Client: My target is the cyanobacterial global nitrogen regulator, a transcription factor. Its sequence is: MSNRDAQQDFRLLLEELYRERTLRFFKAGQSIPLRNQEIWIVYRGLVQLATLQPSGDEALLGLAGSLMPLGRSLTLLEPYHAVALTNVDLLRLTTEEIHSSPRLARELTEQMARRLRQAEALLALAGKRLVIDRLQGFLYLLAHEFGHPTGEGIRIDVRLTHQQFANALGTTRVTVTRFLGELKYRGLIEIGADRRIYLKEPQRLAAASCF

My starting design, a 71-residue minibinder, is: LITEEDKRLIDKMFEDAKKKGKVNMGKVSYLKAQIVRRRGKDMSKKERERLHDELVDHIMEKEEEFLASQQ

Folding the sequences together gives this model.
Amino acid sequence: MSNRDAQQDFRLLLEELYRERTLRFFKAGQSIPLRNQEIWIVYRGLVQLATLQPSGDEALLGLAGSLMPLGRSLTLLEPYHAVALTNVDLLRLTTEEIHSSPRLARELTEQMARRLRQAEALLALAGKRLVIDRLQGFLYLLAHEFGHPTGEGIRIDVRLTHQQFANALGTTRVTVTRFLGELKYRGLIEIGADRRIYLKEPQRLAAASCF
Amino acid sequence: LITEEDKRLIDKMFEDAKKKGKVNMGKVSYLKAQIVRRRGKDMSKKERERLHDELVDHIMEKEEEFLASQQ
């Protein structure tokens, strides 16, 4: 079963079980409360998951997109917080609801595997010594998770600020700006009129990734 | 389980943020973690979870107030 089929199956199940449940809206920039015994499912939009580093900067732990779960029960970390990167619609579930439905639990396993695969990719990137290699691998990961093929390359549908890139890569905003410019000069990326990053030669960026 | 002292610690961060025009939600989350760790030493797991959730609710309320005040 393809990942797209699994997501559609999960969406259909959620609509079967929770059609009347109101989705909770959060606007871009807003924090998402993480309560014990609750799981959020992202229905629309993108959520950033982070912790605070000793330096006072945030460290990226993951990006949760369509149908991905997030919640306090899915981490050992404290502090651990979630912020809407776009406007988001989230479905609230309780752990009791999940435990009471084998179908729901089974579908969530696939979405948790998506979270695990992303977390391992991010961890592997953190082990690379050169910031430019971390940036290239991160762009490839974003394209894999949130990209769409176009005639102009693979469009990355997540928009991160240079500071958000810096937080994710353990570097400075100035360094990110310089390296994005270098990748653009080399023809590996382009910034479209829509202000999104396009991967022009994804196979070359894949060489810097771990998948 | 949340006390007025717990609220005051959190509220001070948002009052300071109003003066600066921005709030560091990572530091707020860290303060929350410190409160739960310190006060939760003699609490059951259920009580610690309740304290945590009450703090989350209070922080959400204060963040919403802060965002509204910045318009």

Where does it sit?

Consultant: Its second and third helices lie against target loops around S31 to Q37 and R72 to P79, with nearby strand residues such as L52. All structures and binding effects here are computed, not measured. Each variant is compared with the reference, the best design so far.

Client: Binder D53 lies against target R35 and hydrogen-bonds to N36, including its backbone. Tighter or looser binding after D53->K?

Consultant: Far looser, by prediction. The complex no longer has a reliable pose. Lysine probably cannot replace aspartate's hydrogen bonds, and it brings positive charge beside target R35.

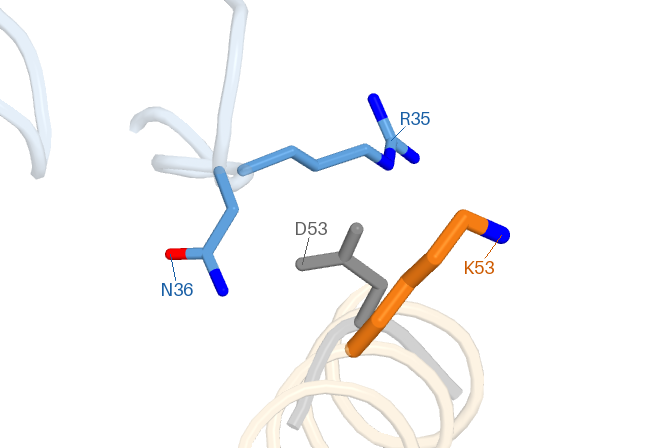
D53->K near target R35 and N36, with the old side chain gray, the new one orange and target residues blue. Dashes in these pictures mark polar contacts in a single prediction; the discussion ignores those that don't recur across predictions.

Client: Binder D57 forms a salt bridge with target R35. Is D57->Q affinity-enhancing, affinity-reducing or affinity-neutral?

Consultant: Affinity-neutral in the model, so D57 stays. Glutamine hydrogen-bonds to R35, which suggests that a neutral polar partner can serve here.

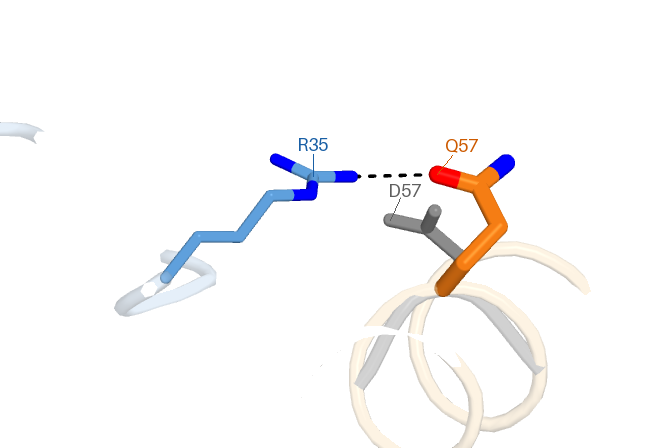
D57->Q beside target R35.

Client: Binder H52 hydrogen-bonds to target N36 and R72 and rests against R72. Claim: H52->R makes a better binder. Agree or disagree?

Consultant: Disagree; it's predicted to be about equal, and H52 stays. Arginine gains a salt bridge with target E78 and a hydrogen bond to the L34 backbone. Losing histidine's bonds and approaching the positive R72 may cancel that benefit.

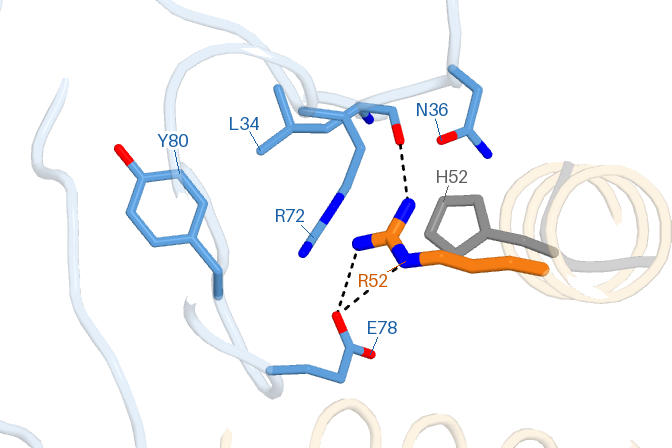
H52->R among target L34, N36, R72 and E78.

Client: Binder M60 packs against target P33. Tighter or looser after M60->Y?

Consultant: Tighter, the model says, and this becomes the reference. Tyrosine touches target F26 as well as P33, while binder E64 and L67 pick up target Q30. A broad aromatic ring probably covers this nonpolar patch better.

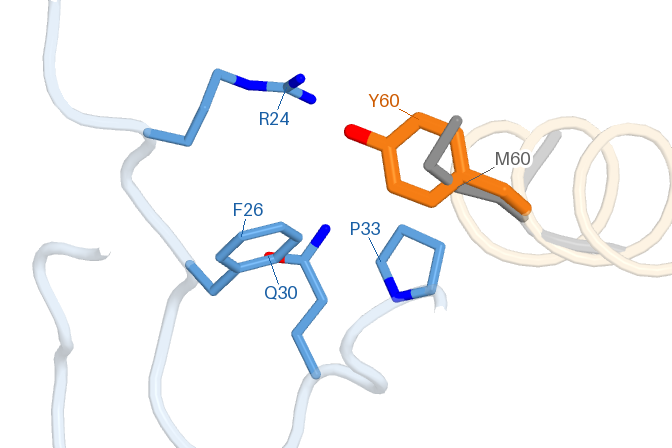
M60->Y with target R24, F26, Q30 and P33.

Client: Binder S29 only grazes target E78 to H81, and binder E49 rests on target N36. How would you categorise S29->F with E49->T?

Consultant: Predicted affinity-reducing, so neither is kept. Phenylalanine reaches target S31 and H81, and threonine still touches N36. The contacts don't explain the loss.

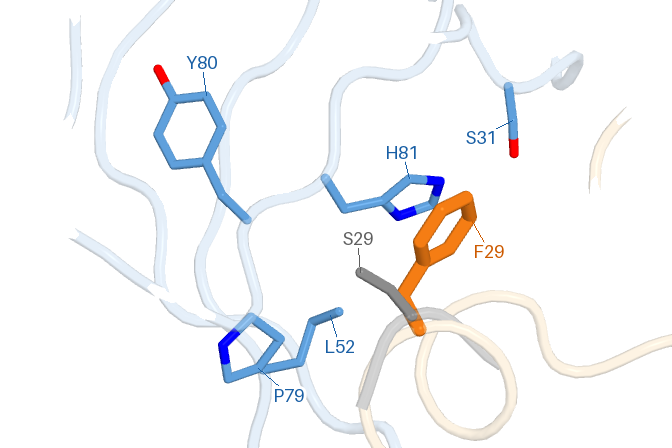
S29->F with target S31, L52 and P79 to H81.

Client: From the same lightly touching serine and the same glutamate, I claim S29->L with E49->T beats the reference. Agree?

Consultant: Disagree; it's predicted to bind worse. Leucine meets target H81, and threonine keeps N36. Both variants share E49->T, making it a suspect, but neither isolates it.

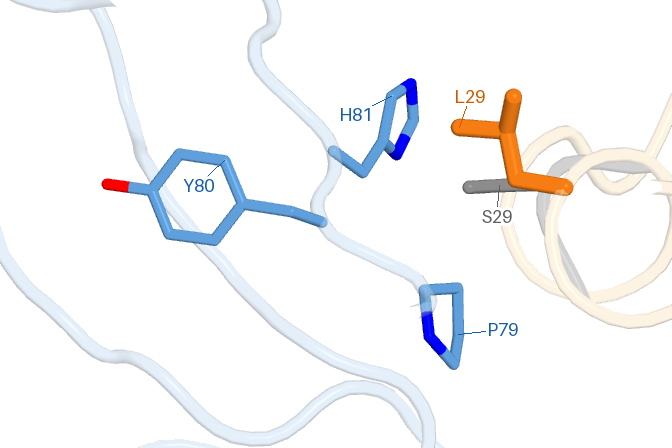
S29->L beside target P79, Y80 and H81.

Client: Binder E63 lies against target S31, hydrogen-bonding to its side chain and backbone. Tighter or looser after E63->M?

Consultant: Looser, as modelled, so E63 stays. Methionine makes no lasting target contact. Losing the hydrogen bonds to S31 is the likely cost.

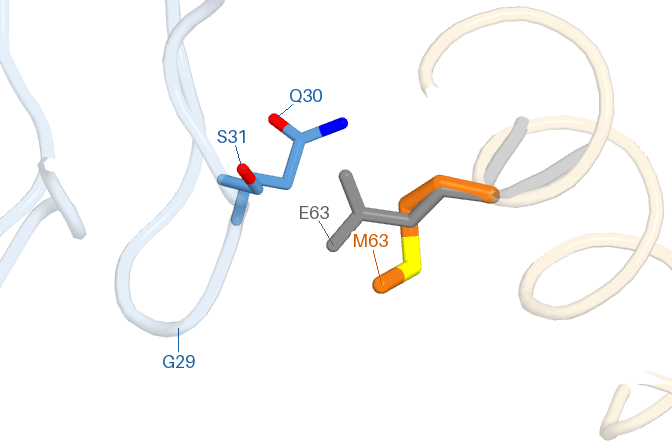
E63->M near target G29, Q30 and S31.

Client: Binder Y30 packs against target L52 and P79, and E63 holds target S31. Which category fits Y30->W with E63->Y?

Consultant: Affinity-enhancing, by prediction, and both enter the reference. Tryptophan adds target P54. Y63 lies against S31 and keeps the backbone hydrogen bond, while binder Y60 now bonds to S31 too. Fuller coverage of that loop may help, though this variant cannot divide the credit.

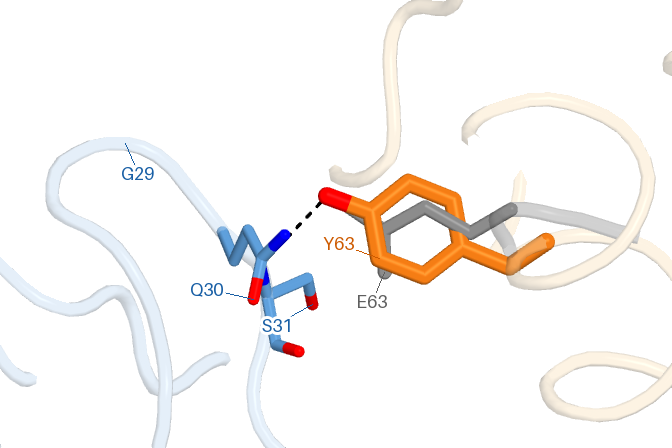
E63->Y with target G29, Q30 and S31.

Client: Binder Y63 now makes those contacts with target S31. Claim: Y63->P improves binding. Agree or disagree?

Consultant: Disagree; computed binding is worse, and Y63 stays. Proline has no stable target contact, and binder Y60 loses its hydrogen bonds to target S31 and I32. Proline probably distorts the helix, and new backbone bonds from binder L67 and S69 apparently don't compensate.

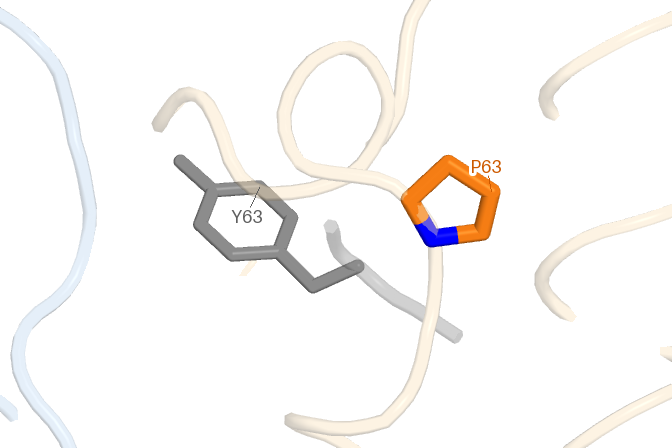
Y63->P, with the old binder laid onto the new pose and no target residue near enough to draw.

Client: Binder Y60 spans target S31 to P33, hydrogen-bonding to S31 and the I32 backbone, and Y63 holds S31. Tighter or looser after Y60->L with Y63->H?

Consultant: Much looser in the prediction, so both tyrosines stay. Histidine keeps the S31 backbone bond and touches target Q30, but leucine retains only P33. That points toward position 60, without isolating it.

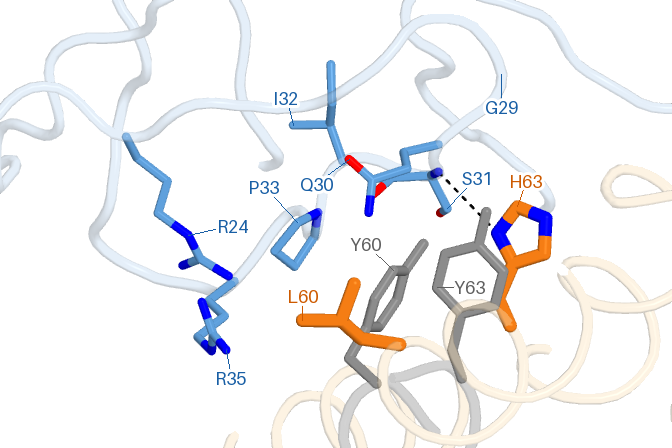
Y60->L and Y63->H along target G29 to P33, with R24 and R35.

Client: Binder G26 hardly reaches target L52 and H81, while W30 covers target L52, P54 and P79. Your category for G26->Q with W30->V?

Consultant: Affinity-neutral as computed, so neither is adopted. Glutamine hydrogen-bonds to target E58 and touches H81, while valine keeps only P79. Either gain offsets loss, or neither position matters much.

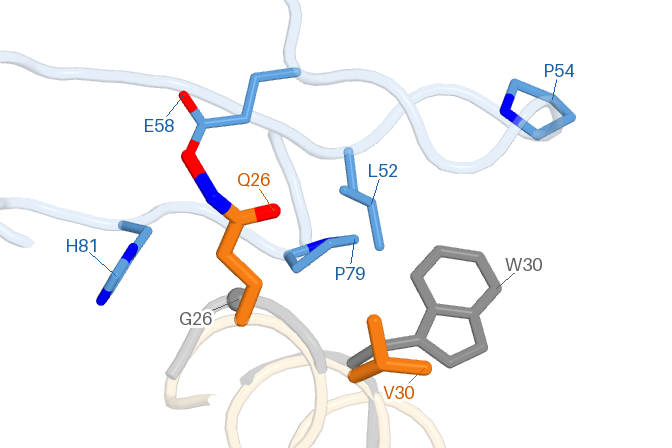
G26->Q and W30->V with target L52, P54, E58, P79 and H81.

Client: Binder S29 still just brushes target E78 to Y80. Claim: S29->M alone makes a better binder. Agree?

Consultant: Agree, it's predicted to bind better, and it becomes the reference. Methionine settles against target H81, plausibly adding nonpolar contact, and binder W30 gains target Q53. Phenylalanine and leucine also reach H81, so either methionine's flexibility fits better or E49->T masks their benefit.

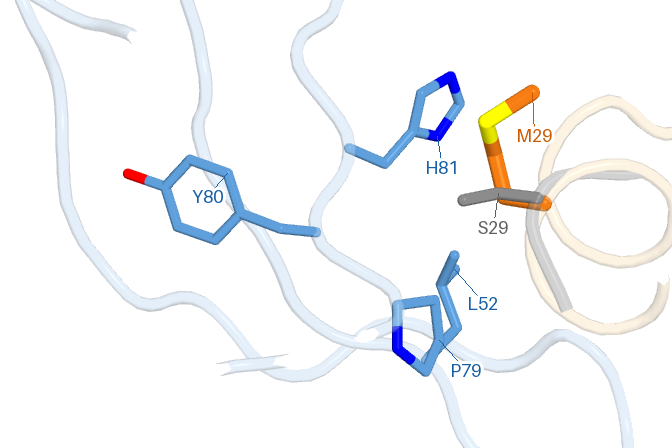
S29->M with target L52, P79, Y80 and H81.

Client: Binder D57 has its salt bridge with target R35, and binder L67 skims target Q30. Tighter or looser after D57->E with L67->F?

Consultant: Predicted looser, and both are dropped. Glutamate scarcely reaches R35, and phenylalanine finds no steady partner. Since glutamine is tolerated at 57, length alone is an unlikely cause. Losing the polar link may matter, but either substitution could be responsible.

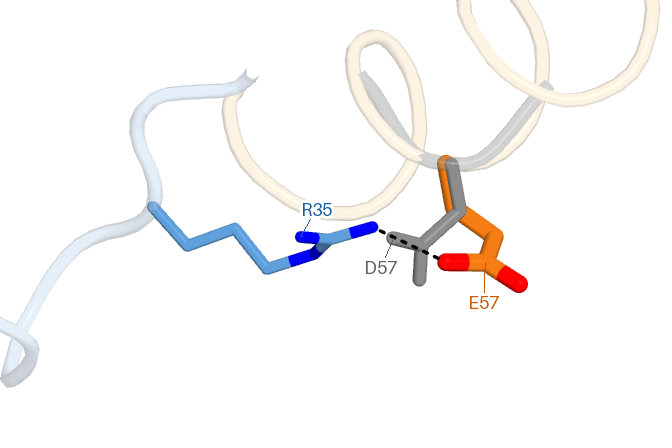
D57->E beside target R35.

Client: Binder G26 is barely in contact with target L52 and H81, and M29 rests on H81. Categorise G26->R with M29->V.

Consultant: Affinity-neutral in the model, leaving the reference unchanged. Arginine lies against target L52 and E58, and valine still touches H81. A smaller nonpolar residue may suffice at 29, unless arginine is compensating.

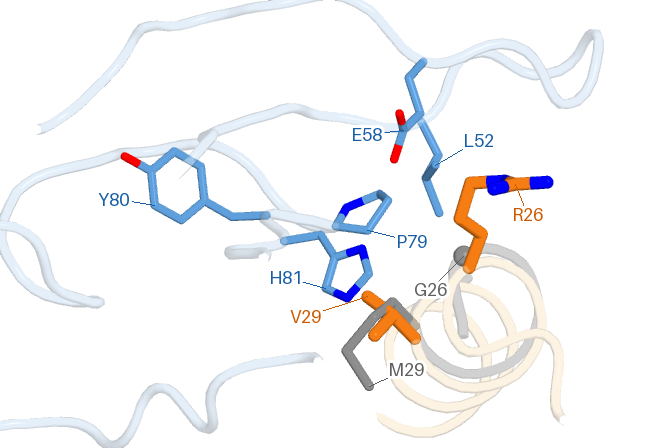
G26->R and M29->V with target L52, E58 and P79 to H81.

Client: Binder W30 covers target L52, Q53, P54 and P79. Claim: W30->S is better. Agree or disagree?

Consultant: Disagree; predicted binding is about equal, so W30 stays. Serine only grazes L52 and P79, so the ring's many contacts seem to add little. That hints that E63->Y drives the earlier paired gain.

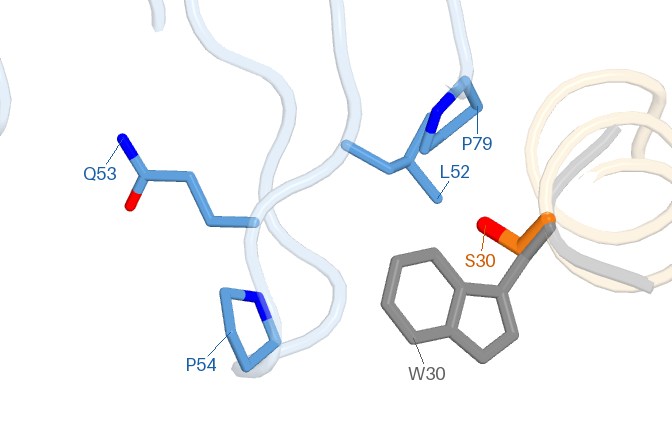
W30->S with target L52, Q53, P54 and P79.

Client: Which design is best overall?

Consultant: The one carrying S29->M, Y30->W, M60->Y and E63->Y. It is predicted to bind far better than the start, with a confidently modelled interface. Its sequence is: LITEEDKRLIDKMFEDAKKKGKVNMGKVMWLKAQIVRRRGKDMSKKERERLHDELVDHIYEKYEEFLASQQ

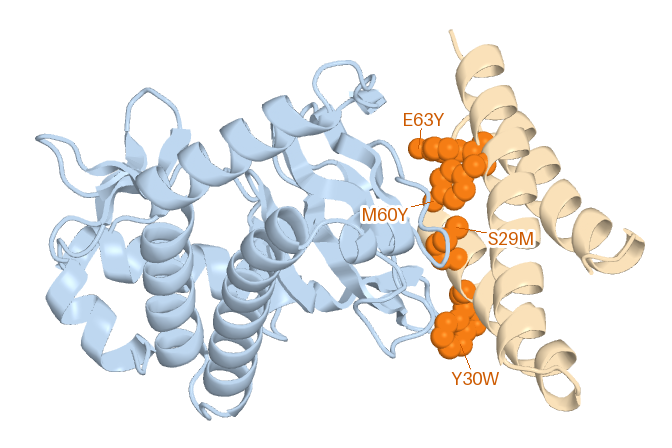
The final complex, target pale blue and binder pale orange, with side chains that differ from the start as orange spheres.

Client: So what does this target want from a binder?

Consultant: The predictions favor tyrosines at binder 60 and 63, which combine packing and hydrogen bonding along target S31 to P33. They favor aspartate at binder 53 for target R35 and N36, and aspartate or glutamine at 57 for R35. Methionine at binder 29 suits target H81, and valine may serve. Binder 30 tolerates large or small side chains, 52 takes histidine or arginine, and 26 appears permissive.

They disfavor lysine at 53, methionine or proline at 63, and especially Y60->L with Y63->H. Also avoid D57->E with L67->F, and E49->T with phenylalanine or leucine at 29, though the individual culprits remain uncertain.